The target is RsfS, a ribosomal silencing factor from Myxococcia, whose family keeps the two ribosomal subunits from joining. Its site spans several strands and the neighbouring helices and loops, mixing aromatic and aliphatic side chains with charged ones. The binder is a nanobody, numbered sequentially rather than by an antibody scheme. All structures and binding effects described here, however plausible, are computed predictions and have not been measured.

Target sequence: MALAAAAAGLDKKAMGVEIIDVAGKVDYADYLVLMTGHADRHVAAIADAVDEALGKQGYHAISIEGLPRGQWVLIDFVDIVVHVFLAETRALYDLDGLWMDAKRVRVPGT

Starting nanobody: DVQLQESGGGLVQAGGSLRLSCAASGSLRRFLIVGWWRQAPGKEREFVARISFLGGTKLADSVKGRFTISIDSAENTLALQMNRLKPEDTAVYYCFALRAGEYWGQGTQVTVSS

Co-folded model of the target and the binder:
């Protein structure tokens, strides 16, 4: 599931694609999938591609937040949570500092 | 859809202590950041303290050693313990949460008299 979400984002030219293993550290997901777009329309396109790709595999989001604005989209698939950030938003809150030391899953093509 | 409600503010003499609480309508653990900002009259809102979703804490230099931030997961409340209060700590204190956007409480007044 997480690798499929990352692949869908990379296919839409998402930047900063990472998978963070949070199993046992938070109680709401096993993995976070992090991606960045350069514009609000790009963020929205990435988010739509992820939702569509996982939906075709039978994984349906229980919630989607942040559309249509495209500043920060969160897609909750239960076992994973997908974050698609506008680059400026990711920088504004220093988000990379929050998971700098977190365990990563290797993402092919990154 | 997330509501944040602060409590615990009030008037206290310099050197005293206060404990602020923030109740949330949703699980605080689901936010990337939860924390406290404050705004004194005529000043911009400034950072006080925050906890990340992985448990890391950060405090502003002006409050390090005096303030402690914590989450009570059982009660789903964010707390700010404020010790050795100074008049310059006088401000409206806002509970803050970050997840696909910013969420702010209405604020609670803290007044520290000399």
């Amino acid at each position: 599931m997480a690798l499929a979400a990352a692949a869908a984002g990379l296919d839409k030219k998402a930047m900063g694609v990472e998978i963070i293993d949070v199993a046992g550290k938070v109680d709401y997901a096993d993995y976070l999938v992090l991606m960045t777009g350069h514009a609000d329309r790009h963020v929205a396109a990435i988010a739509d591609a992820v939702d569509e790709a996982l939906g075709k595999q039978g994984y349906h989001a229980i919630s989607i937040e942040g559309l249509p604005r495209g500043q920060w989209v969160l897609i909750d698939f239960v076992d994973i949570v997908v974050h698609v950030f506008l680059a400026e938003t990711r920088a504004l809150y220093d988000l990379d500092g929050l998971w700098m030391d977190a365990k990563r899953v290797r993402v092919p093509g990154t | 859809d997330v509501q944040l409600q602060e409590s615990g503010g009030g008037l206290v003499q310099a050197g005293g202590s206060l404990r602020l609480s923030c109740a949330a309508s949703g699980s605080l653990r689901r936010f990337l950041i939860v924390g406290w900002w404050r705004q004194a009259p005529g000043k911009e809102r400034e950072f006080v303290a925050r906890i990340s979703f992985l448990g890391g804490t950060k405090l502003a230099d002006s409050v390090k050693g005096r303030f402690t931030i914590s989450i009570d997961s059982a009660e789903n409340t964010l707390a700010l313990q404020m010790n050795r209060l100074k008049p310059e700590d006088t401000a409206v204190y806002y509970c803050f949460a970050l997840r696909a956007g910013e969420y702010w409480g209405q604020g609670t007044q803290v007044t520290v008299s000399s």

In the starting model, the binder's CDR1 places Leu32 against target Trp72 and His83, and Ile33 against target Leu98. From CDR2, Phe53 meets target Leu32 and Trp99. From CDR3, Leu98 lies on target Trp72 and Tyr93, Arg99 forms a salt bridge with target Glu65, and Glu102 hydrogen-bonds to target Tyr93. Mutations always refer to the binder, and each variant is compared with the incumbent, the best design so far, which stays unless bettered.

For Arg29Val + Leu32Gln + Arg99Asn, the predicted effect is strongly negative, and no reliable binding pose emerges. Binder Arg29 only grazes target Tyr28, so the other mutations are likelier causes. Glutamine brings a polar amide to target Trp72 and His83, while asparagine lacks the charge and reach that pair arginine with target Glu65.

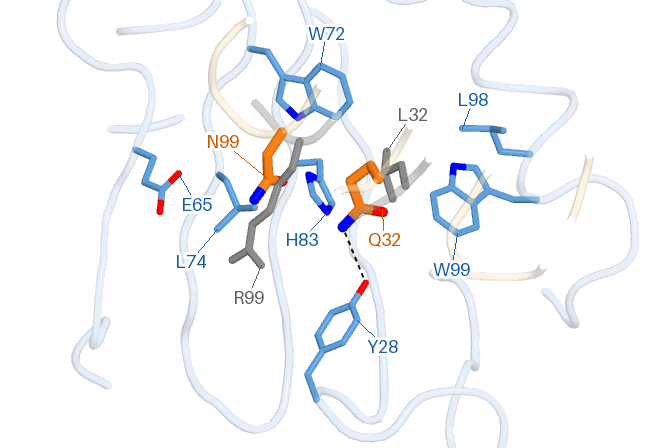
Leu32Gln and Arg99Asn near target Glu65, Trp72 and His83, with old side chains gray, new ones orange and target residues blue. These views use one predicted model apiece and draw its polar contacts as dashes; the text counts only contacts that most of the models share.

Phe53Asn + Leu54Gly + Tyr103Arg has a large negative predicted effect, leaving the docking uncertain. Binder Leu54 and Tyr103 make only glancing contacts, but Phe53 covers target Leu32 and Trp99. A small amide is probably a poor substitute for that hydrophobic ring.

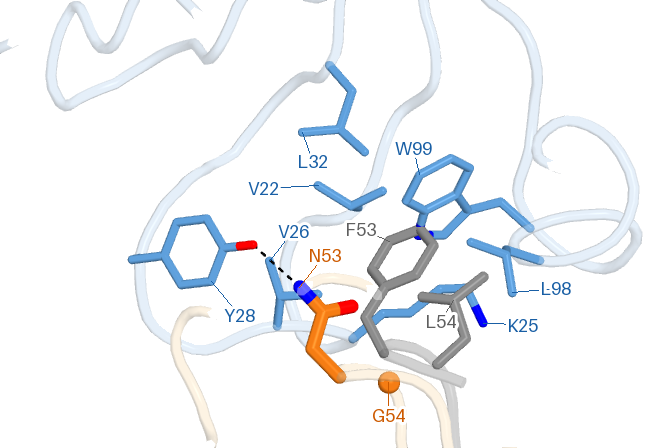
Phe53Asn and Leu54Gly beside target Val26, Leu32 and Trp99.

With Phe31Met + Lys58Glu, the predicted effect is neutral, and the incumbent stays. Neither position holds a steady target contact before or after, which may explain why even a charge reversal passes unnoticed.

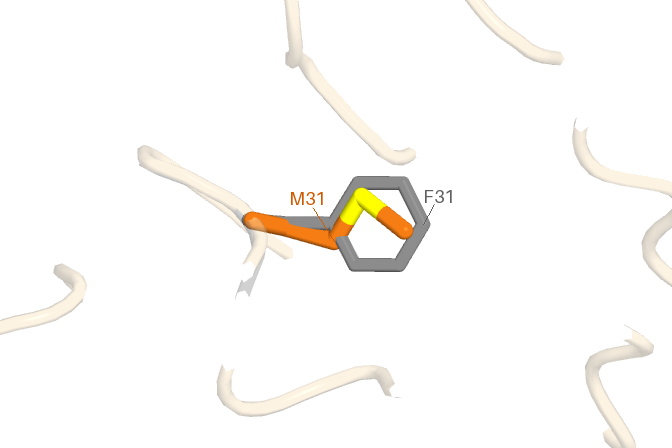
Phe31Met, with no target residue close enough to be drawn.

The predicted effect of Ser52Gly + Phe96Leu + Leu98Met is positive, and this variant becomes the incumbent. In CDR3, methionine preserves the packing on target Trp72 and Tyr93, and Leu96 brushes that tyrosine. Gly52, like the serine, only skims target Leu98. Elsewhere, binder Leu32 gains target Phe85, framework Trp37 reaches target Tyr93, and CDR2's Arg50 settles on target Leu98. The smaller residues may let the surfaces fit more closely, though no single mutation can be credited.

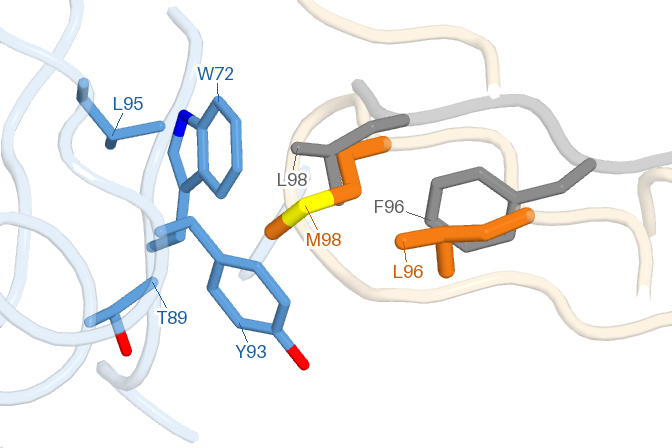
Leu98Met and Phe96Leu near target Trp72, Tyr93 and Leu95.

Next comes Leu32Arg + Met98Gly + Glu102Asp, whose predicted effect is sharply negative, with no dependable pose. Arginine brings a charge to target Trp72, His83 and Phe85, and glycine removes the side chain lying on target Trp72 and Tyr93. Aspartate keeps glutamate's charge but may be too short for the hydrogen bond to that tyrosine.

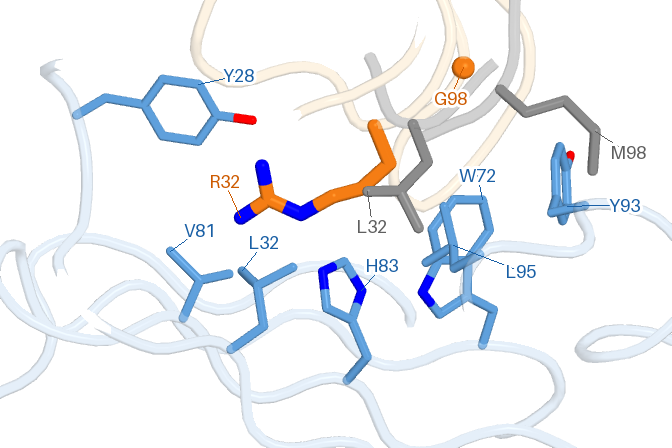
Leu32Arg and Met98Gly among target Trp72, His83 and Tyr93.

Arg29Ser + Ile33Leu, both in CDR1, gives a positive predicted effect and is carried forward. Serine grazes target Tyr28 as arginine does. Leucine keeps the contact with target Leu98 but gives up isoleucine's contact with target Leu95. The contacts do not explain the gain.

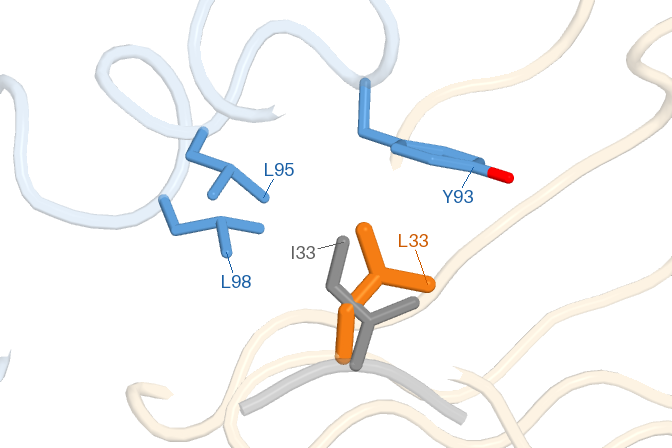
Ile33Leu beside target Tyr93, Leu95 and Leu98.

When Ser29Thr + Phe53Tyr + Leu54Ile is tried, the predicted effect is heavily negative and the pose is unresolved. In the incumbent, binder Phe53 nestles among target Ile20, Leu32, Leu98 and Trp99, and Leu54 rests on that tryptophan. Tyrosine's hydroxyl may be costly to bury here, and isoleucine branches closer to the backbone than leucine. Position 29 is peripheral.

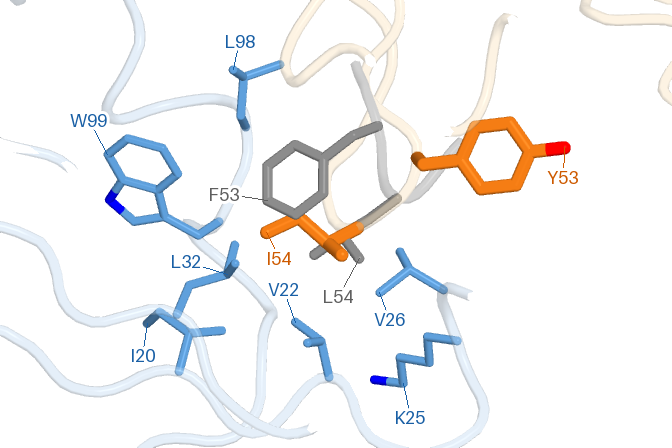
Phe53Tyr and Leu54Ile near target Ile20, Leu32, Leu98 and Trp99.

For Lys58Glu + Met98Leu + Ala100Leu, the predicted effect is positive, making this the new incumbent. Where alanine touches target Glu65, Leu100 spreads across target Glu65, Trp72, Val73 and Leu74, a plausible source of the gain. Restored binder Leu98 keeps methionine's partners. Binder Leu32 trades target His83 for target Leu98, while binder Phe53 and Arg99 lose target Ile20 and Leu74, respectively. Lys58 has by now acquired a salt bridge to target Asp94, so Glu58 replaces an attraction with like charges in proximity. It may simply be carried along by its companions.

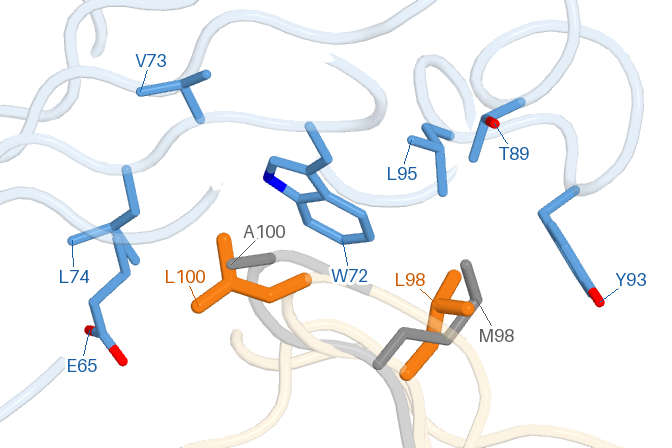
Ala100Leu and Met98Leu with target Glu65, Trp72, Val73, Leu74 and Tyr93.

Leu100Tyr + Glu102Arg produces a strongly negative predicted effect. Arginine still packs on and hydrogen-bonds to target Tyr93, but Tyr100 loses target Val73 and Leu74, suggesting that a flat ring fits less well than leucine. Binder Leu32 swaps target Leu98 for His83. Binder Arg99 gains packing on target Leu74 and a backbone hydrogen bond with target Trp72, evidently without making up the difference.

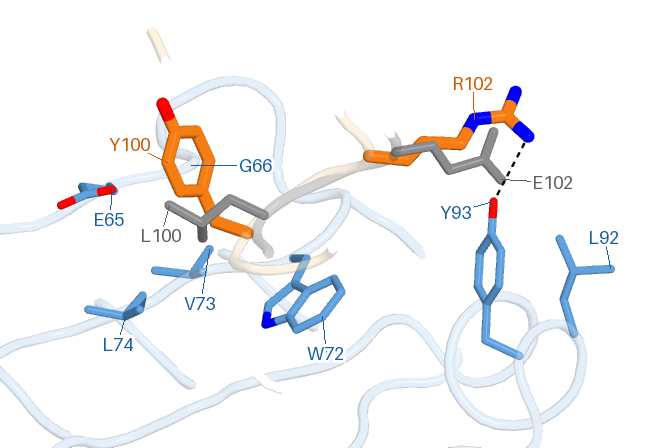
Leu100Tyr and Glu102Arg near target Glu65, Trp72, Leu74 and Tyr93.

The variant Leu54Arg + Leu96Ala + Leu100Pro has a large negative predicted effect and cannot be placed with confidence. The replaced leucines pack on target Trp99, Tyr93 and the patch around Trp72, respectively. Arginine adds charge, alanine shortens the reach, and proline constrains the CDR3 backbone, so any of them could contribute.

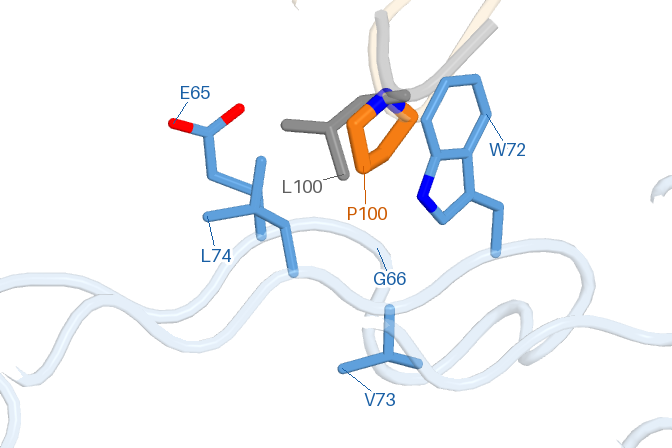
Leu100Pro beside target Glu65, Trp72, Val73 and Leu74.

With Phe53Trp + Leu100Asp, the predicted effect is again strongly negative, and no convincing complex forms. Tryptophan may be too bulky for phenylalanine's place among target Val26, Leu32, Leu98 and Trp99. Aspartate removes hydrophobic surface and would put a negative charge beside target Glu65.

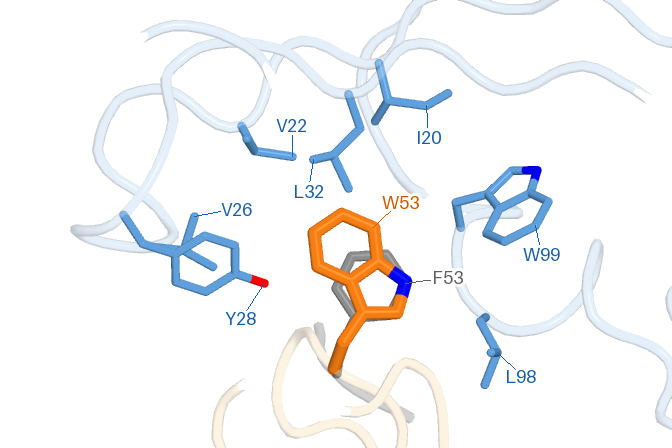
Phe53Trp among target Val26, Leu32, Leu98 and Trp99.

Leu54Asn + Leu100Phe yields a steeply negative predicted effect, with no trustworthy pose. Asparagine offers target Trp99 a polar partner in place of a hydrocarbon. Phenylalanine remains hydrophobic but, like tyrosine earlier, may have the wrong shape for the patch beside target Trp72.

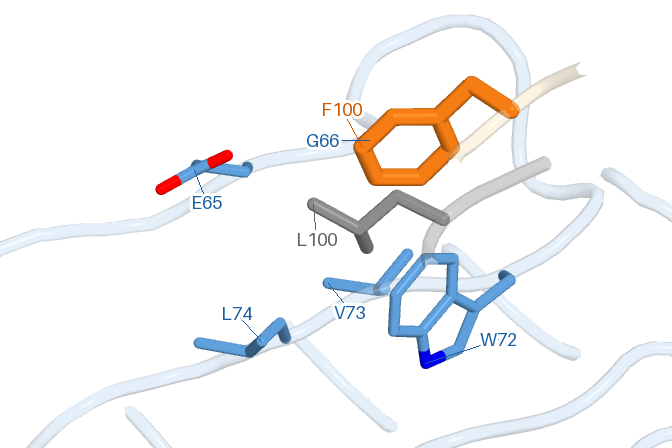
Leu100Phe next to target Glu65, Trp72, Val73 and Leu74.

The predicted effect of Leu33Arg + Gly52Pro + Arg99Tyr is strongly negative, despite new contacts. Arg33 keeps target Leu98 and hydrogen-bonds to the backbone of target Tyr93, while binder Arg50 loses its own bond to that backbone, perhaps through competition. Tyr99 packs on target Glu65 and Leu74 but reduces the salt bridge to a hydrogen bond. Pro52 has no steady contact. Binder Phe53 gains target Tyr28, but binder Leu32 and Trp37 lose target Phe85 and Tyr93, respectively. New bonds can come at the expense of established ones.

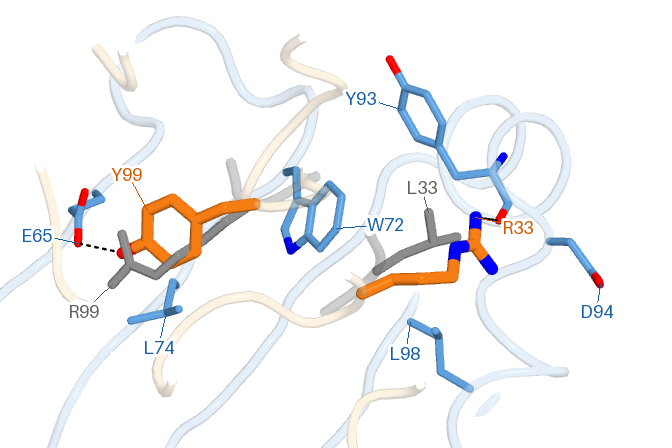
Leu33Arg and Arg99Tyr near target Glu65, Leu74, Tyr93 and Leu98.

For Leu32Ile + Arg50Thr + Arg99Asn, the predicted effect is negative by a wide margin. In the incumbent, Arg50 hydrogen-bonds to the backbone of target Tyr93 and Asp94, forms a salt bridge with that aspartate and packs on target Leu98. Threonine keeps none of this, and Asn99 abandons the salt bridge to target Glu65. Ile32 retains target Trp72 but exchanges target Phe85 and Leu98 for His83. Relief of the like-charge contact at binder Glu58 seems small compensation.

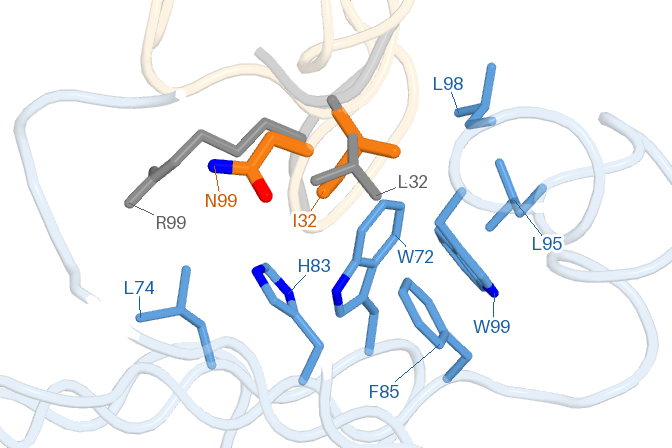
Leu32Ile and Arg99Asn with target Trp72, Leu74, His83 and Phe85.

Leu32Lys + Leu33Gly + Leu96Lys has a severely negative predicted effect and leaves the binding mode undefined. The lysines would bring charges to target Trp72, Phe85 and Tyr93, where burial is probably costly, and glycine withdraws the side chain covering target Leu98.

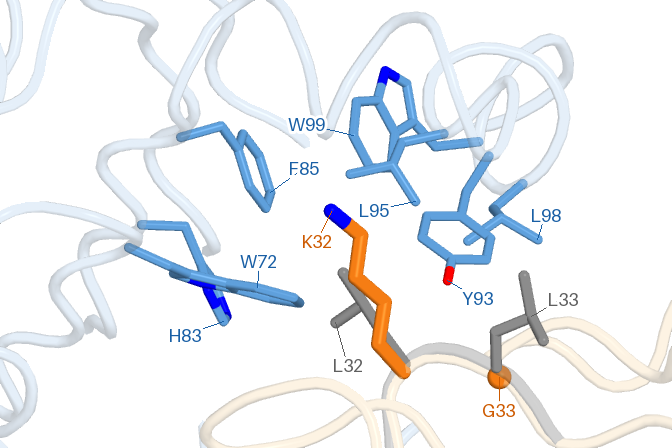
Leu32Lys and Leu33Gly, laid onto the incumbent's pose, near target Trp72, Phe85 and Leu98.

In Leu32His + Leu96Met + Glu102Met, the predicted effect is large and negative, without a credible pose. Histidine puts a polar ring against target Trp72, Phe85 and Leu98. Both methionines replace partners of target Tyr93, and Met102 is a poor stand-in for glutamate as a hydrogen-bond acceptor.

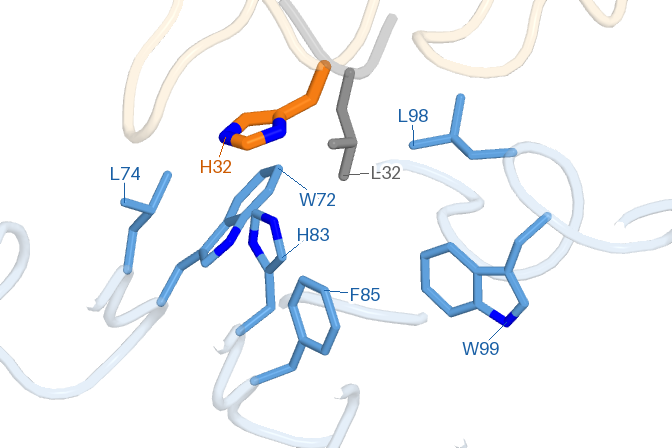
Leu32His among target Trp72, His83, Phe85 and Leu98.

Gly52Asn + Leu100Val brings a strongly negative predicted effect. The shorter valine keeps target Glu65, Trp72 and Leu74 but misses Val73. Asn52 packs on target Leu98 and hydrogen-bonds to its backbone, yet binder Leu32 and Phe53 both lose that residue, and binder Leu54 leaves target Trp99. New contacts from binder Leu32 to target His83 and binder Arg99 to target Leu74 do not compensate. A side chain at position 52 may crowd its neighbours away from the surface.

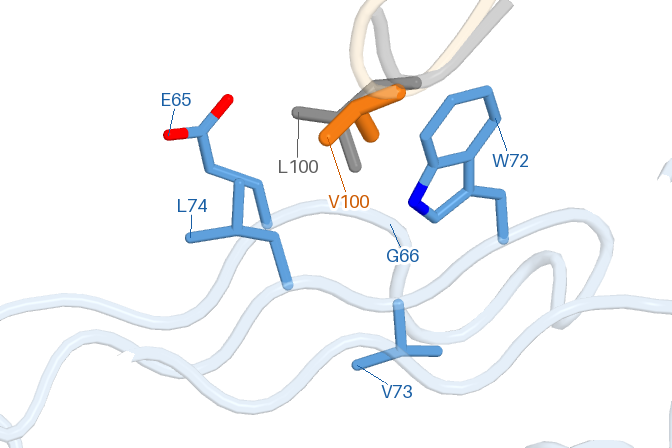
Leu100Val beside target Glu65, Trp72, Val73 and Leu74.

With Arg50Val + Leu54Trp + Leu98Val, the predicted effect is deeply negative and the docking unreliable. Val50 cannot reproduce arginine's bonds to target Tyr93 and Asp94. Trp54 may crowd target Trp99, and Val98 may fall short of target Trp72 and Tyr93, which leucine and methionine both reach.

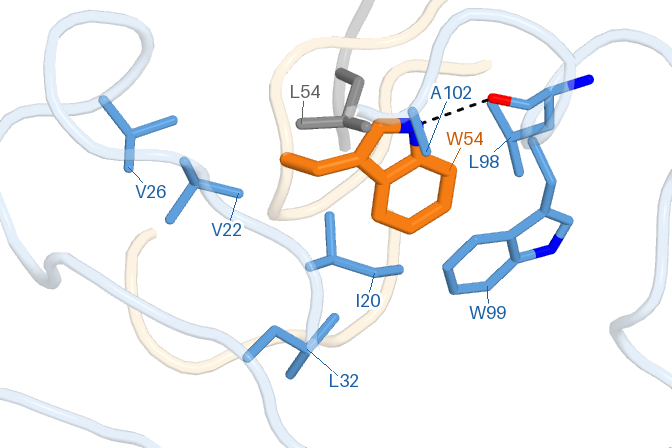
Leu54Trp near target Val22, Val26, Trp99 and Ala102.

Arg50Lys + Phe53Tyr + Leu54Tyr has a strongly negative predicted effect, and no pose is well supported. Lysine keeps the charge facing target Asp94 but lacks arginine's broad hydrogen-bonding group. The tyrosines add bulk and hydroxyls around target Trp99, so individually modest changes may together spoil the fit of CDR2.

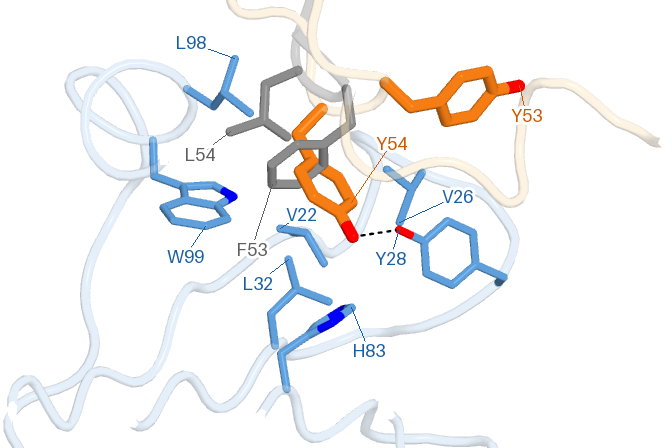
Leu54Tyr and Phe53Tyr near target Val26, Leu32, Leu98 and Trp99.

The best design overall is the incumbent established by Lys58Glu + Met98Leu + Ala100Leu. It differs from the start by Arg29Ser + Ile33Leu + Ser52Gly + Lys58Glu + Phe96Leu + Ala100Leu, with position 98 back at leucine. Its modelled interface is confident, and the predicted effect relative to the start is strongly positive.

Final nanobody: DVQLQESGGGLVQAGGSLRLSCAASGSLSRFLLVGWWRQAPGKEREFVARIGFLGGTELADSVKGRFTISIDSAENTLALQMNRLKPEDTAVYYCLALRLGEYWGQGTQVTVSS

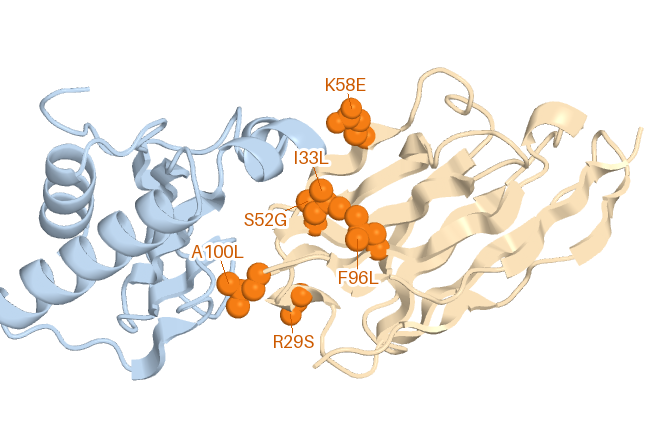
The whole final complex, with the target pale blue, the binder pale orange and side chains that differ from the start as orange spheres.

Since mutations are only tested in groups, the preferences at individual positions are inferences. The predictions favor closely fitted hydrophobic side chains over most of this site. On the binder, that means leucine at 32 for target Trp72, Phe85 and Leu98; leucine at 33 for target Leu98; and phenylalanine at 53 with leucine at 54 for the patch around target Trp99. In CDR3, they favor leucine or methionine at 98 against target Trp72 and Tyr93, and leucine at 100 across target Glu65, Trp72, Val73 and Leu74. Binder Trp37 and Leu96 complete the packing on target Tyr93.

Among polar contacts, the predictions favor binder Arg50 for target Asp94 and the adjoining backbone, Arg99 for target Glu65, and Glu102 for target Tyr93, with a small residue at 52 apparently leaving room for its neighbours. Binder Glu58 is tolerated near target Asp94, but nothing shows that it helps. The predictions argue against charged or polar groups at the hydrophobic positions, larger rings at 53, rings at 54 or 100, shortening the arginines, and adding a hydrogen bond at the cost of existing packing.